# Substitutions in a minibinder directed at a ComFB family protein

The target was a late competence development ComFB family protein from Alteromonadaceae.

Target sequence: MGISEQIHNFNEFLVAEQLRDLRQLDELNDEQKLDLYCIVLNRLPARYVRHDVDALSSLSDEQRQHLQENIAIEINDALDFLLQDRRKETRDS

Starting minibinder sequence: SDEYFEALLVYYELRALMYSPKENYRIAIELIDKYIEELEKEGTPEALELVRKYKKIKKKYEEKLN

The two are predicted to dock like this:
Amino acid sequence: MGISEQIHNFNEFLVAEQLRDLRQLDELNDEQKLDLYCIVLNRLPARYVRHDVDALSSLSDEQRQHLQENIAIEINDALDFLLQDRRKETRDS
Amino acid sequence: SDEYFEALLVYYELRALMYSPKENYRIAIELIDKYIEELEKEGTPEALELVRKYKKIKKKYEEKLN
């Protein structure tokens, strides 16, 4: 088990949580999904934790809502960028 | 909850793309199996419909491992 599995960026889960609701995600191929995820994560302050409990205890409900709003903004900006470049055709591999 | 569980599936799918497909899809499949077991115990029509949905997602992940 690598060091990345012991320490992780809590933003990874928070971004994935919001992407669950994004209908356009199904329109993206795997490369575009990875690009979207990386763009959003790179625009957020890193939040490395060993345990999710530490991250939860450090945020008030208001701080969490503010973070979620910022994540939504970054997702929409990155999605607009990626969709303007036109998606590559999806193929069986 | 269903919403939290589905967020976990998106999370492991994205980790599979970013890091290691083999490990992350395997974890996602294990989570699906455990959640389906709970839904089948609940047994309501709504829960059984979710079982069908999650079995389709599981099959997609299994195909990615091959």

All structures and binding effects described here were computed, and none was measured.

Trial 1. The first substitution was leucine 14 to tyrosine, in the binder's first helix, where the leucine lay against target Ala16 and Tyr37. The variant was a poorer predicted binder, and the starting design remained the parent sequence. No reliable binding pose emerged, possibly because the hydroxyl-bearing ring fitted this nonpolar site less well.

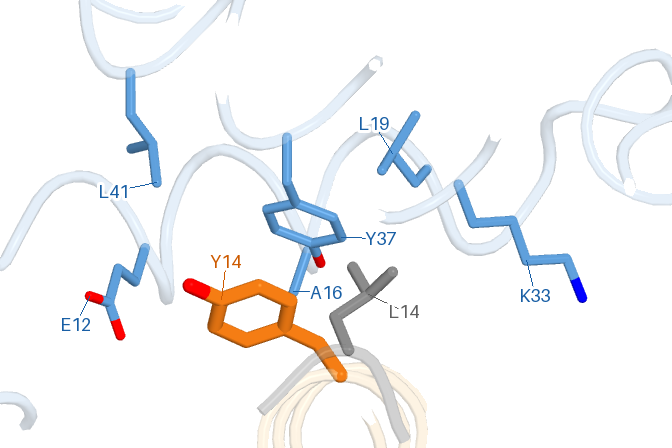
Leucine 14 to tyrosine near target Ala16 and Tyr37, with the old side chain gray, the new one orange and target residues blue. Only one of the repeated predictions is pictured each time, with dashes for its possible hydrogen bonds; the text goes by what most predictions agree on, which may be fewer bonds.

Trial 2. Glutamate 6 to aspartate, in helix 1, was combined with serine 20 to asparagine, in the following loop. The glutamate touched target Arg20, and the serine had no consistent partner. The pair was favored by the calculation and entered the parent sequence. Asp6 still met the arginine, and binder Asn20 formed no lasting contact. A shorter acid may suit the positively charged neighbor, but neither substitution was tested alone.

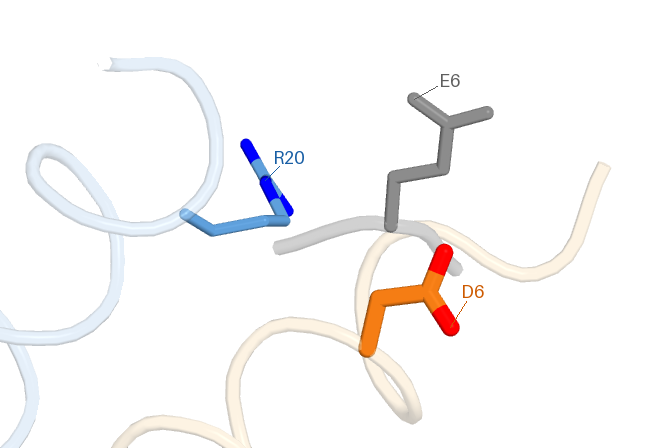
Glutamate 6 to aspartate beside target Arg20.

Trial 3. Tyrosine 11 to histidine altered a helix 1 residue that contacted target Ile7, Glu12, Phe13 and Ala16 and hydrogen-bonded to the backbone of target His8. The result was inferior by the score and was dropped. Histidine touched target Asn9, Glu12, Phe13 and Ala16 but lacked the hydrogen bond. Binder Tyr4, Tyr12 and Leu17 also lost contacts, suggesting that the smaller, more polar ring seated the helix less well.

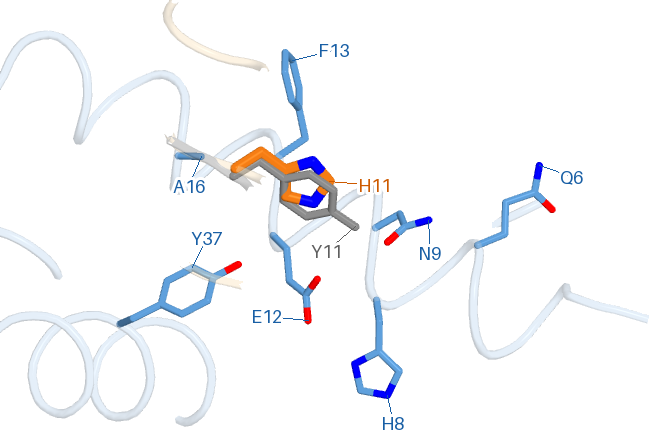
Tyrosine 11 to histidine among target His8, Asn9, Glu12, Phe13 and Ala16.

Trial 4. Four helix 1 substitutions were made together: tyrosine 4 to phenylalanine, aspartate 6 to glycine, alanine 7 to glutamate and tyrosine 19 to phenylalanine. On the target, Tyr4 had touched Ile3, Ile7 and Phe13; Asp6 had met Arg20; Ala7 had adjoined Phe13, Glu17 and Arg20; and Tyr19 had hydrogen-bonded to Glu12. The set was predicted to destabilize the complex greatly and was discarded. Its pose was uncertain. An acid near target Glu17, a helix-weakening glycine or the missing hydroxyls could each have contributed.

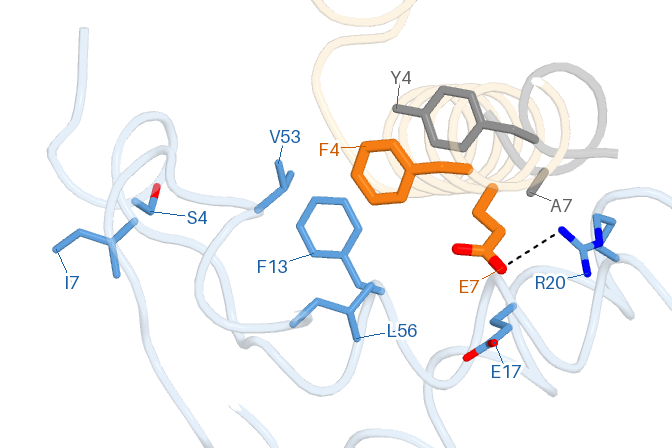
Alanine 7 to glutamate and tyrosine 4 to phenylalanine near target Ile7, Phe13, Glu17 and Arg20.

Trial 5. Leucine 14 to glutamine changed the binder's contact with target Ala16 and Tyr37. The calculation strongly disfavored it, so leucine stayed. The binder could not be placed with confidence, perhaps because a polar amide is costly to bury against a methyl group and an aromatic ring.

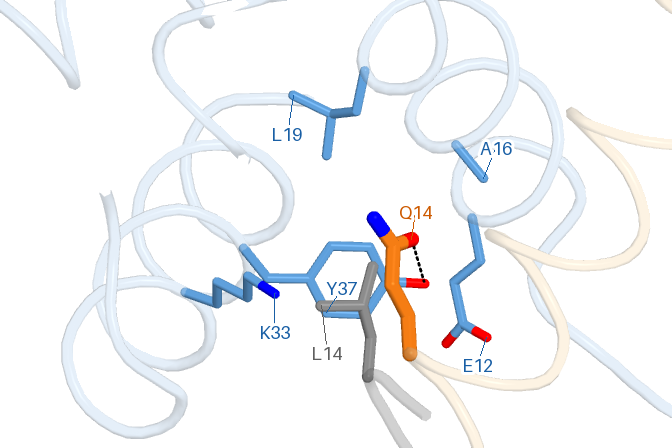
Leucine 14 to glutamine near target Ala16, Leu19 and Tyr37.

Trial 6. Valine 10 to isoleucine, in helix 1, accompanied lysine 64 to valine, in helix 3. The valine rested on target Ala16 and Arg20, and the lysine formed a salt bridge with target Asp30. This variant was a much poorer predicted binder and was set aside. It had no dependable pose. Crowding at position 10, loss of the charge pair, or both may have been responsible.

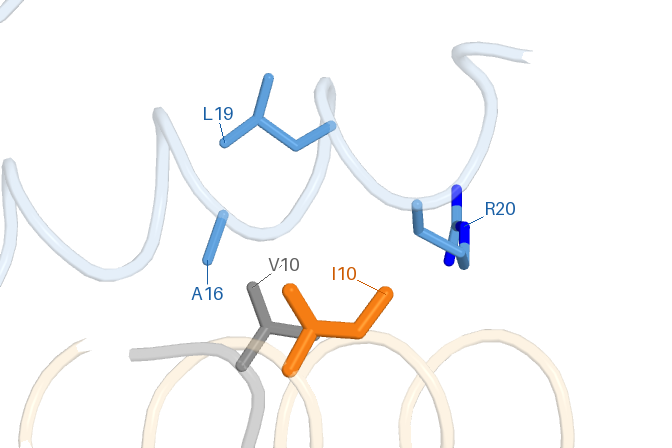
Valine 10 to isoleucine near target Ala16, Leu19 and Arg20.

Trial 7. Valine 10 to leucine was paired with leucine 14 to tryptophan. Both original residues touched target Ala16, with Val10 also reaching Arg20 and Leu14 reaching Tyr37. The combination was far inferior by the score, leaving the parent sequence unchanged. No well-defined complex was obtained. Two larger side chains on successive turns may have held the helix off the target, though their separate effects were unknown.

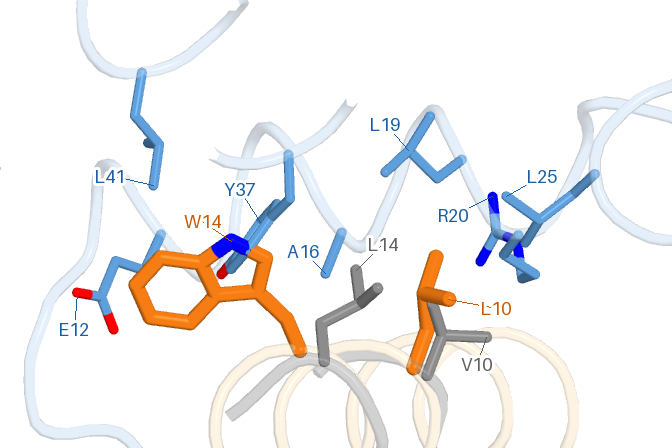
Leucine 14 to tryptophan and valine 10 to leucine, overlaid on the parent's pose near target Ala16, Arg20 and Tyr37.

Trial 8. Proline 21 to asparagine changed a binder loop residue with no regular target contact. The substitution was predicted to stabilize the complex and was carried forward. Asn21 also stayed off the target, but binder Met18 gained a contact with target Glu12. Removing proline's backbone constraint may have let the end of helix 1 settle differently, so any benefit was probably indirect.

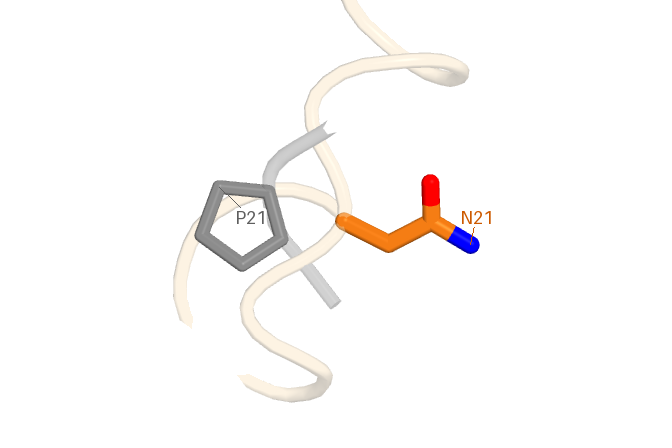
Proline 21 to asparagine, with no target residue near enough to be drawn.

Trial 9. This trial combined aspartate 2 to asparagine, glutamate 3 to alanine, methionine 18 to leucine and tyrosine 35 to glutamate. Asp2, at the binder's N-terminal end, and Tyr35, in helix 2, had no persistent target partners. In helix 1, the backbone of Glu3 hydrogen-bonded to target Arg20, while Met18 touched target Glu12, Leu34, Tyr37, Cys38 and Leu41. The variant was a better predicted binder and became the parent sequence. Ala3 kept the backbone bond, Leu18 touched only target Leu34 and Tyr37, and Asn2 and Glu35 stayed uninvolved. The contacts did not explain the gain, and no single substitution could be credited.

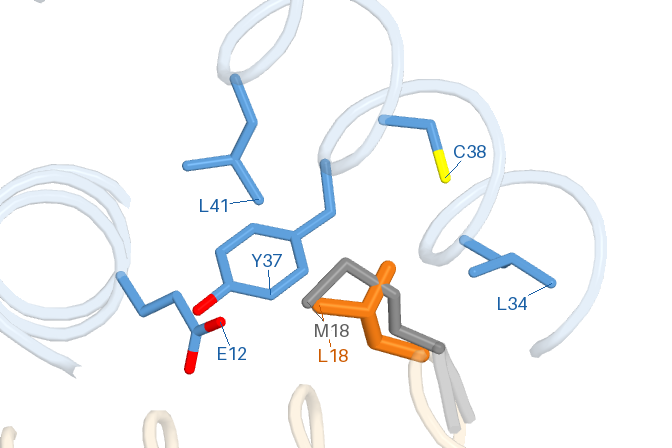
Methionine 18 to leucine near target Glu12, Leu34, Tyr37, Cys38 and Leu41.

Trial 10. Tyrosine 4 to asparagine was tried with alanine 7 to valine. Both original residues lay against target Phe13, and the alanine also met target Glu17 and Arg20. The calculation disfavored the pair, which was not kept. Val7 retained all three partners, but Asn4 lost touch with the target and the backbone bond from binder Ala3 disappeared. Losing the aromatic contact or adding a branched side chain may have displaced the start of the helix.

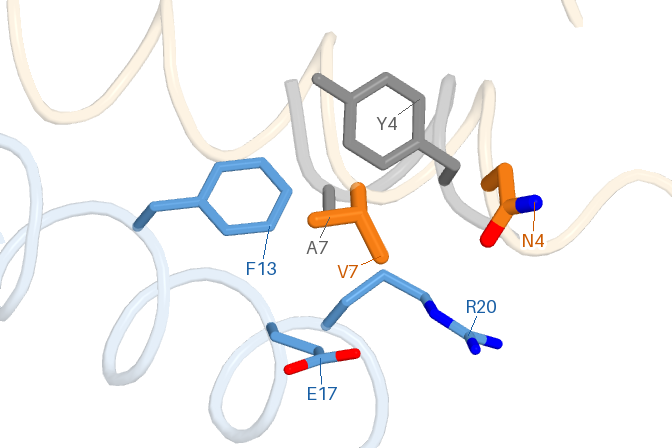
Alanine 7 to valine and tyrosine 4 to asparagine near target Phe13, Glu17 and Arg20.

Trial 11. Tyrosine 11 to glycine removed a side chain that, in the current parent sequence, hydrogen-bonded to target Asn9 and covered target Glu12, Phe13 and Ala16. A much poorer predicted binder resulted, and tyrosine was retained. Glycine only grazed target Ala16, and binder Ala7 lost its contact with target Phe13. The ring probably both filled this site and positioned its neighbors.

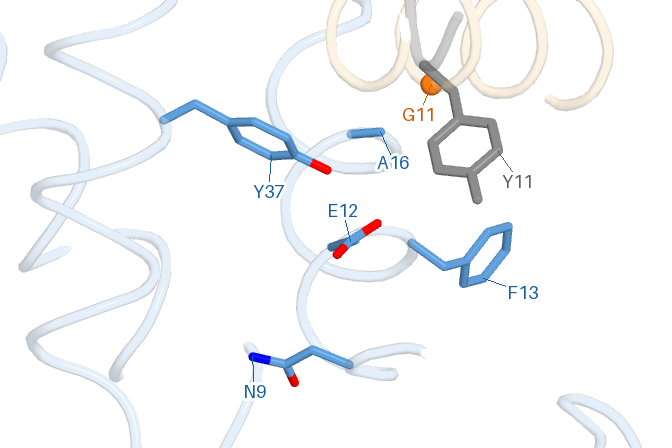
Tyrosine 11 to glycine near target Asn9, Glu12, Phe13 and Ala16.

Trial 12. Alanine 7 to tyrosine was combined with arginine 15 to asparagine, both in helix 1. The alanine sat against target Phe13, Glu17 and Arg20, and the arginine made a salt bridge with target Glu12. The variant was far inferior by the score and went no further. Its placement was unreliable, plausibly because the ring had too little room, the charge pair was gone, or both.

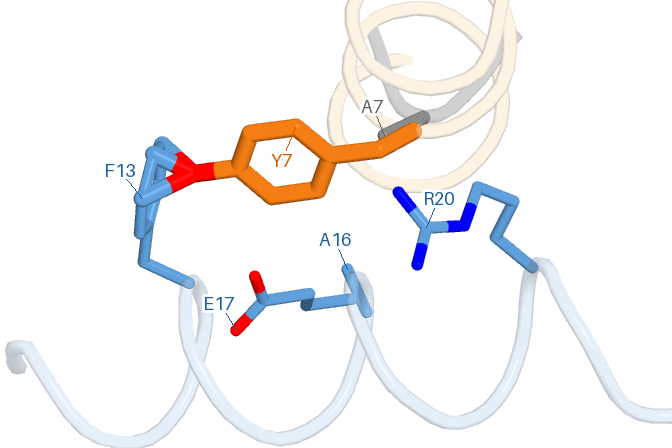
Alanine 7 to tyrosine near target Phe13, Ala16, Glu17 and Arg20.

Trial 13. Aspartate 6 to tyrosine replaced the binder's acid beside target Arg20. It was predicted to destabilize the complex and was not adopted. Tyrosine still touched the arginine, and binder Leu18 gained a contact with target Glu12. The contacts therefore did not account for the decline, which may have reflected the loss of negative charge near the arginine.

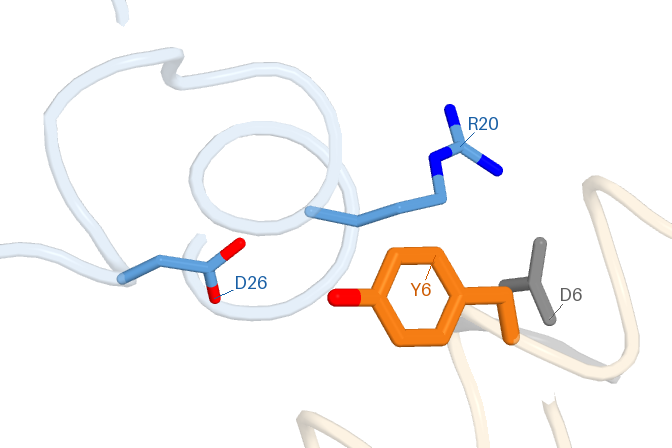
Aspartate 6 to tyrosine near target Arg20 and Asp26.

Trial 14. Helix 1 received aspartate 6 to methionine, leucine 8 to phenylalanine, leucine 14 to tryptophan and leucine 17 to phenylalanine. On the target, Asp6 had touched Arg20, Leu8 had brushed Phe13, Leu14 had met Ala16 and Tyr37, and Leu17 had rested on Asp30, Lys33 and Leu34. The set was heavily disfavored by the calculation and was abandoned. No credible pose was found. The combined bulk may have overfilled the interface, but no one substitution could be blamed.

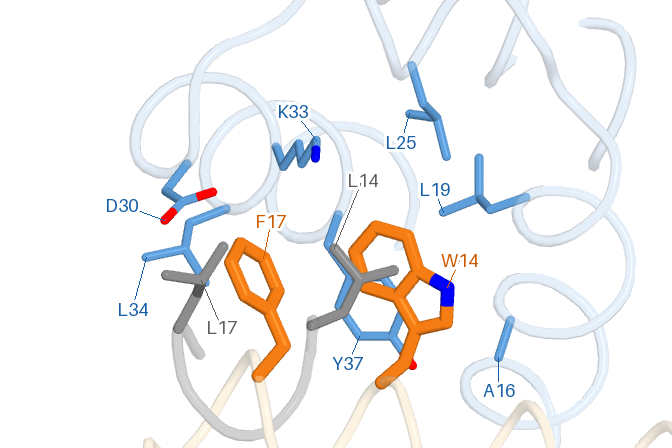
Leucine 14 to tryptophan and leucine 17 to phenylalanine near target Ala16, Asp30, Lys33, Leu34 and Tyr37.

Trial 15. Aspartate 6 to histidine again changed the binder residue facing target Arg20. This was a poorer predicted binder, so aspartate remained. Histidine preserved the contact, as tyrosine had. Both rings lacked a negative charge, which supported an electrostatic explanation even though aspartate had shown no salt bridge.

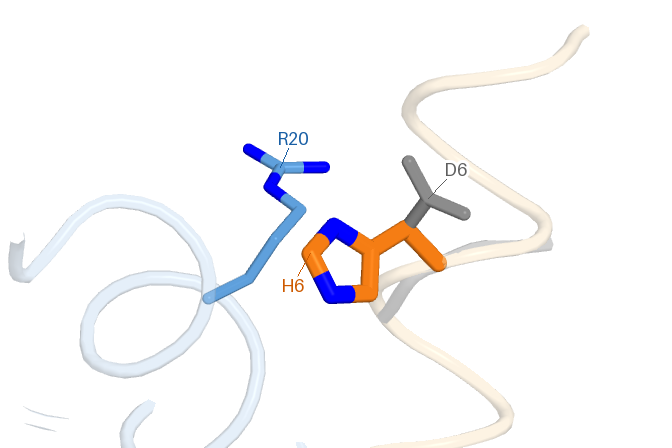
Aspartate 6 to histidine beside target Arg20.

Trial 16. Leucine 14 to threonine shortened the binder side chain lying against target Ala16 and Tyr37. The substitution was predicted to destabilize the complex markedly and was rejected. Threonine touched and hydrogen-bonded to the tyrosine but no longer reached the alanine. Binder Ala7, Tyr11 and Leu17 lost contacts with target Arg20, Ala16 and Leu34, respectively. The new bond apparently could not replace leucine's nonpolar fit.

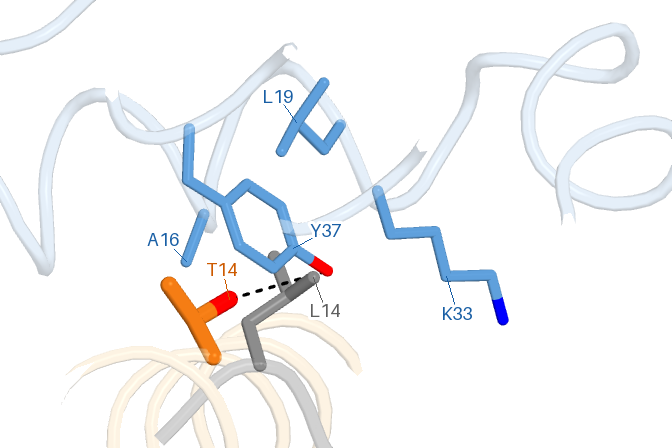
Leucine 14 to threonine near target Ala16, Leu19 and Tyr37.

Trial 17. Tyrosine 11 to valine put an aliphatic group in place of the ring that contacted target Asn9, Glu12, Phe13 and Ala16. By the score it was far inferior, and the parent sequence stood. Valine reached only target Phe13, while binder Leu14, Leu17 and Tyr19 each lost a contact. Hydrophobicity alone seemed insufficient without tyrosine's reach and hydrogen bond.

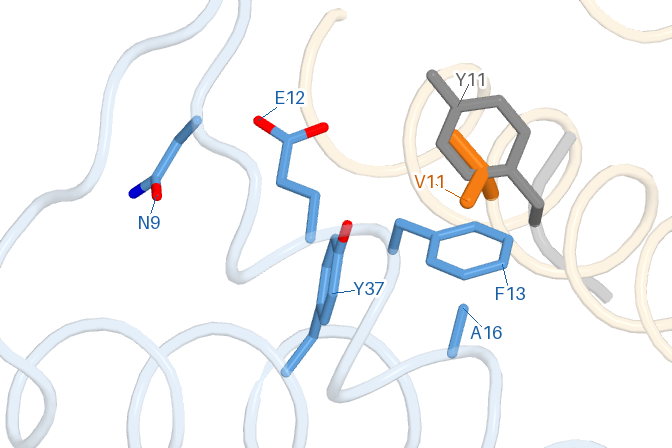
Tyrosine 11 to valine near target Asn9, Glu12, Phe13 and Ala16.

Trial 18. Leucine 17 to glutamine altered the binder's contact with target Asp30, Lys33 and Leu34. The calculation strongly disfavored the substitution, and leucine was kept. The binding pose could not be established. Despite its two charged neighbors, this position probably needed a nonpolar surface against target Leu34 and the hydrocarbon part of Lys33.

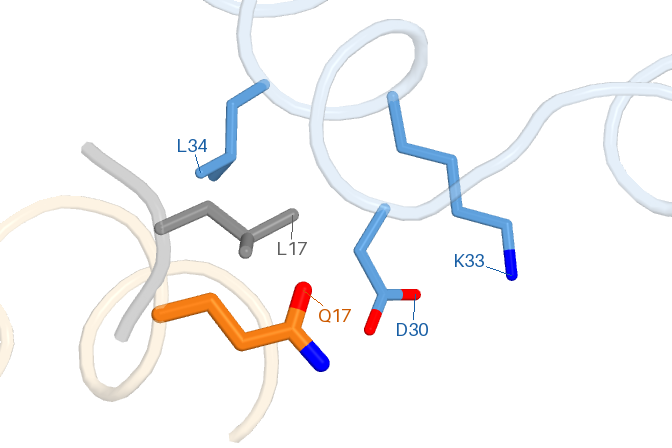
Leucine 17 to glutamine near target Asp30, Lys33 and Leu34.

The best design was the parent sequence established in trial 9, carrying the substitutions from trials 2, 8 and 9. It was a far better predicted binder than the starting design, with a confidently modelled interface.

Final sequence: SNAYFDALLVYYELRALLYNNKENYRIAIELIDKEIEELEKEGTPEALELVRKYKKIKKKYEEKLN

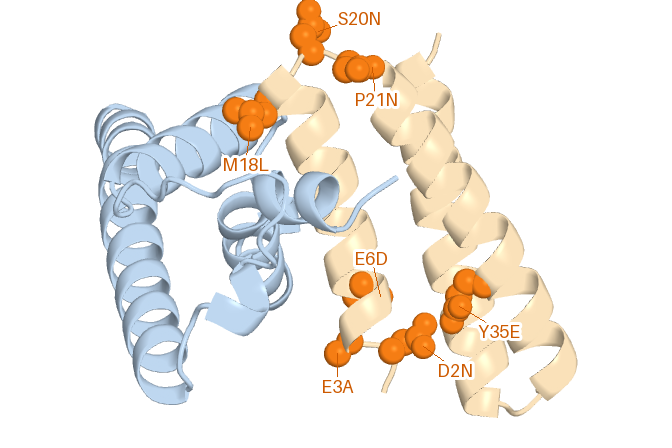
The final complex, with the target pale blue, the binder pale orange and side chains that differ from the start shown as orange spheres.

Overall, the predictions favored a binder whose first helix fitted closely against the target's helical surface. Single substitutions supported tyrosine at binder position 11, spanning target Asn9, Glu12, Phe13 and Ala16; leucine at 14, against target Ala16 and Tyr37; and leucine at 17, against target Asp30, Lys33 and Leu34. Beside target Arg20, they supported aspartate over tyrosine or histidine at position 6. Away from the interface, asparagine was preferred to proline at loop position 21.

Evidence from combined substitutions was less certain. It pointed to keeping binder Tyr4 on target Phe13, the compact Ala7 and Val10 near target Arg20, and the salt bridges from binder Arg15 and Lys64 to target Glu12 and Asp30. The final model also placed binder Leu18 on target Leu34 and Tyr37, hydrogen-bonded binder Tyr19 to target Glu12, and paired binder Glu13 with target Lys33. Like charges remained close between binder Glu13 and target Asp30 and between binder Lys60 and target Lys33, and neither binder position was varied.

The predictions argued against smaller side chains at position 11, polar ones at 14 or 17, and added bulk at 7, 10 or 14, the last mostly within combinations. An extra contact or hydrogen bond did not by itself make a better predicted binder.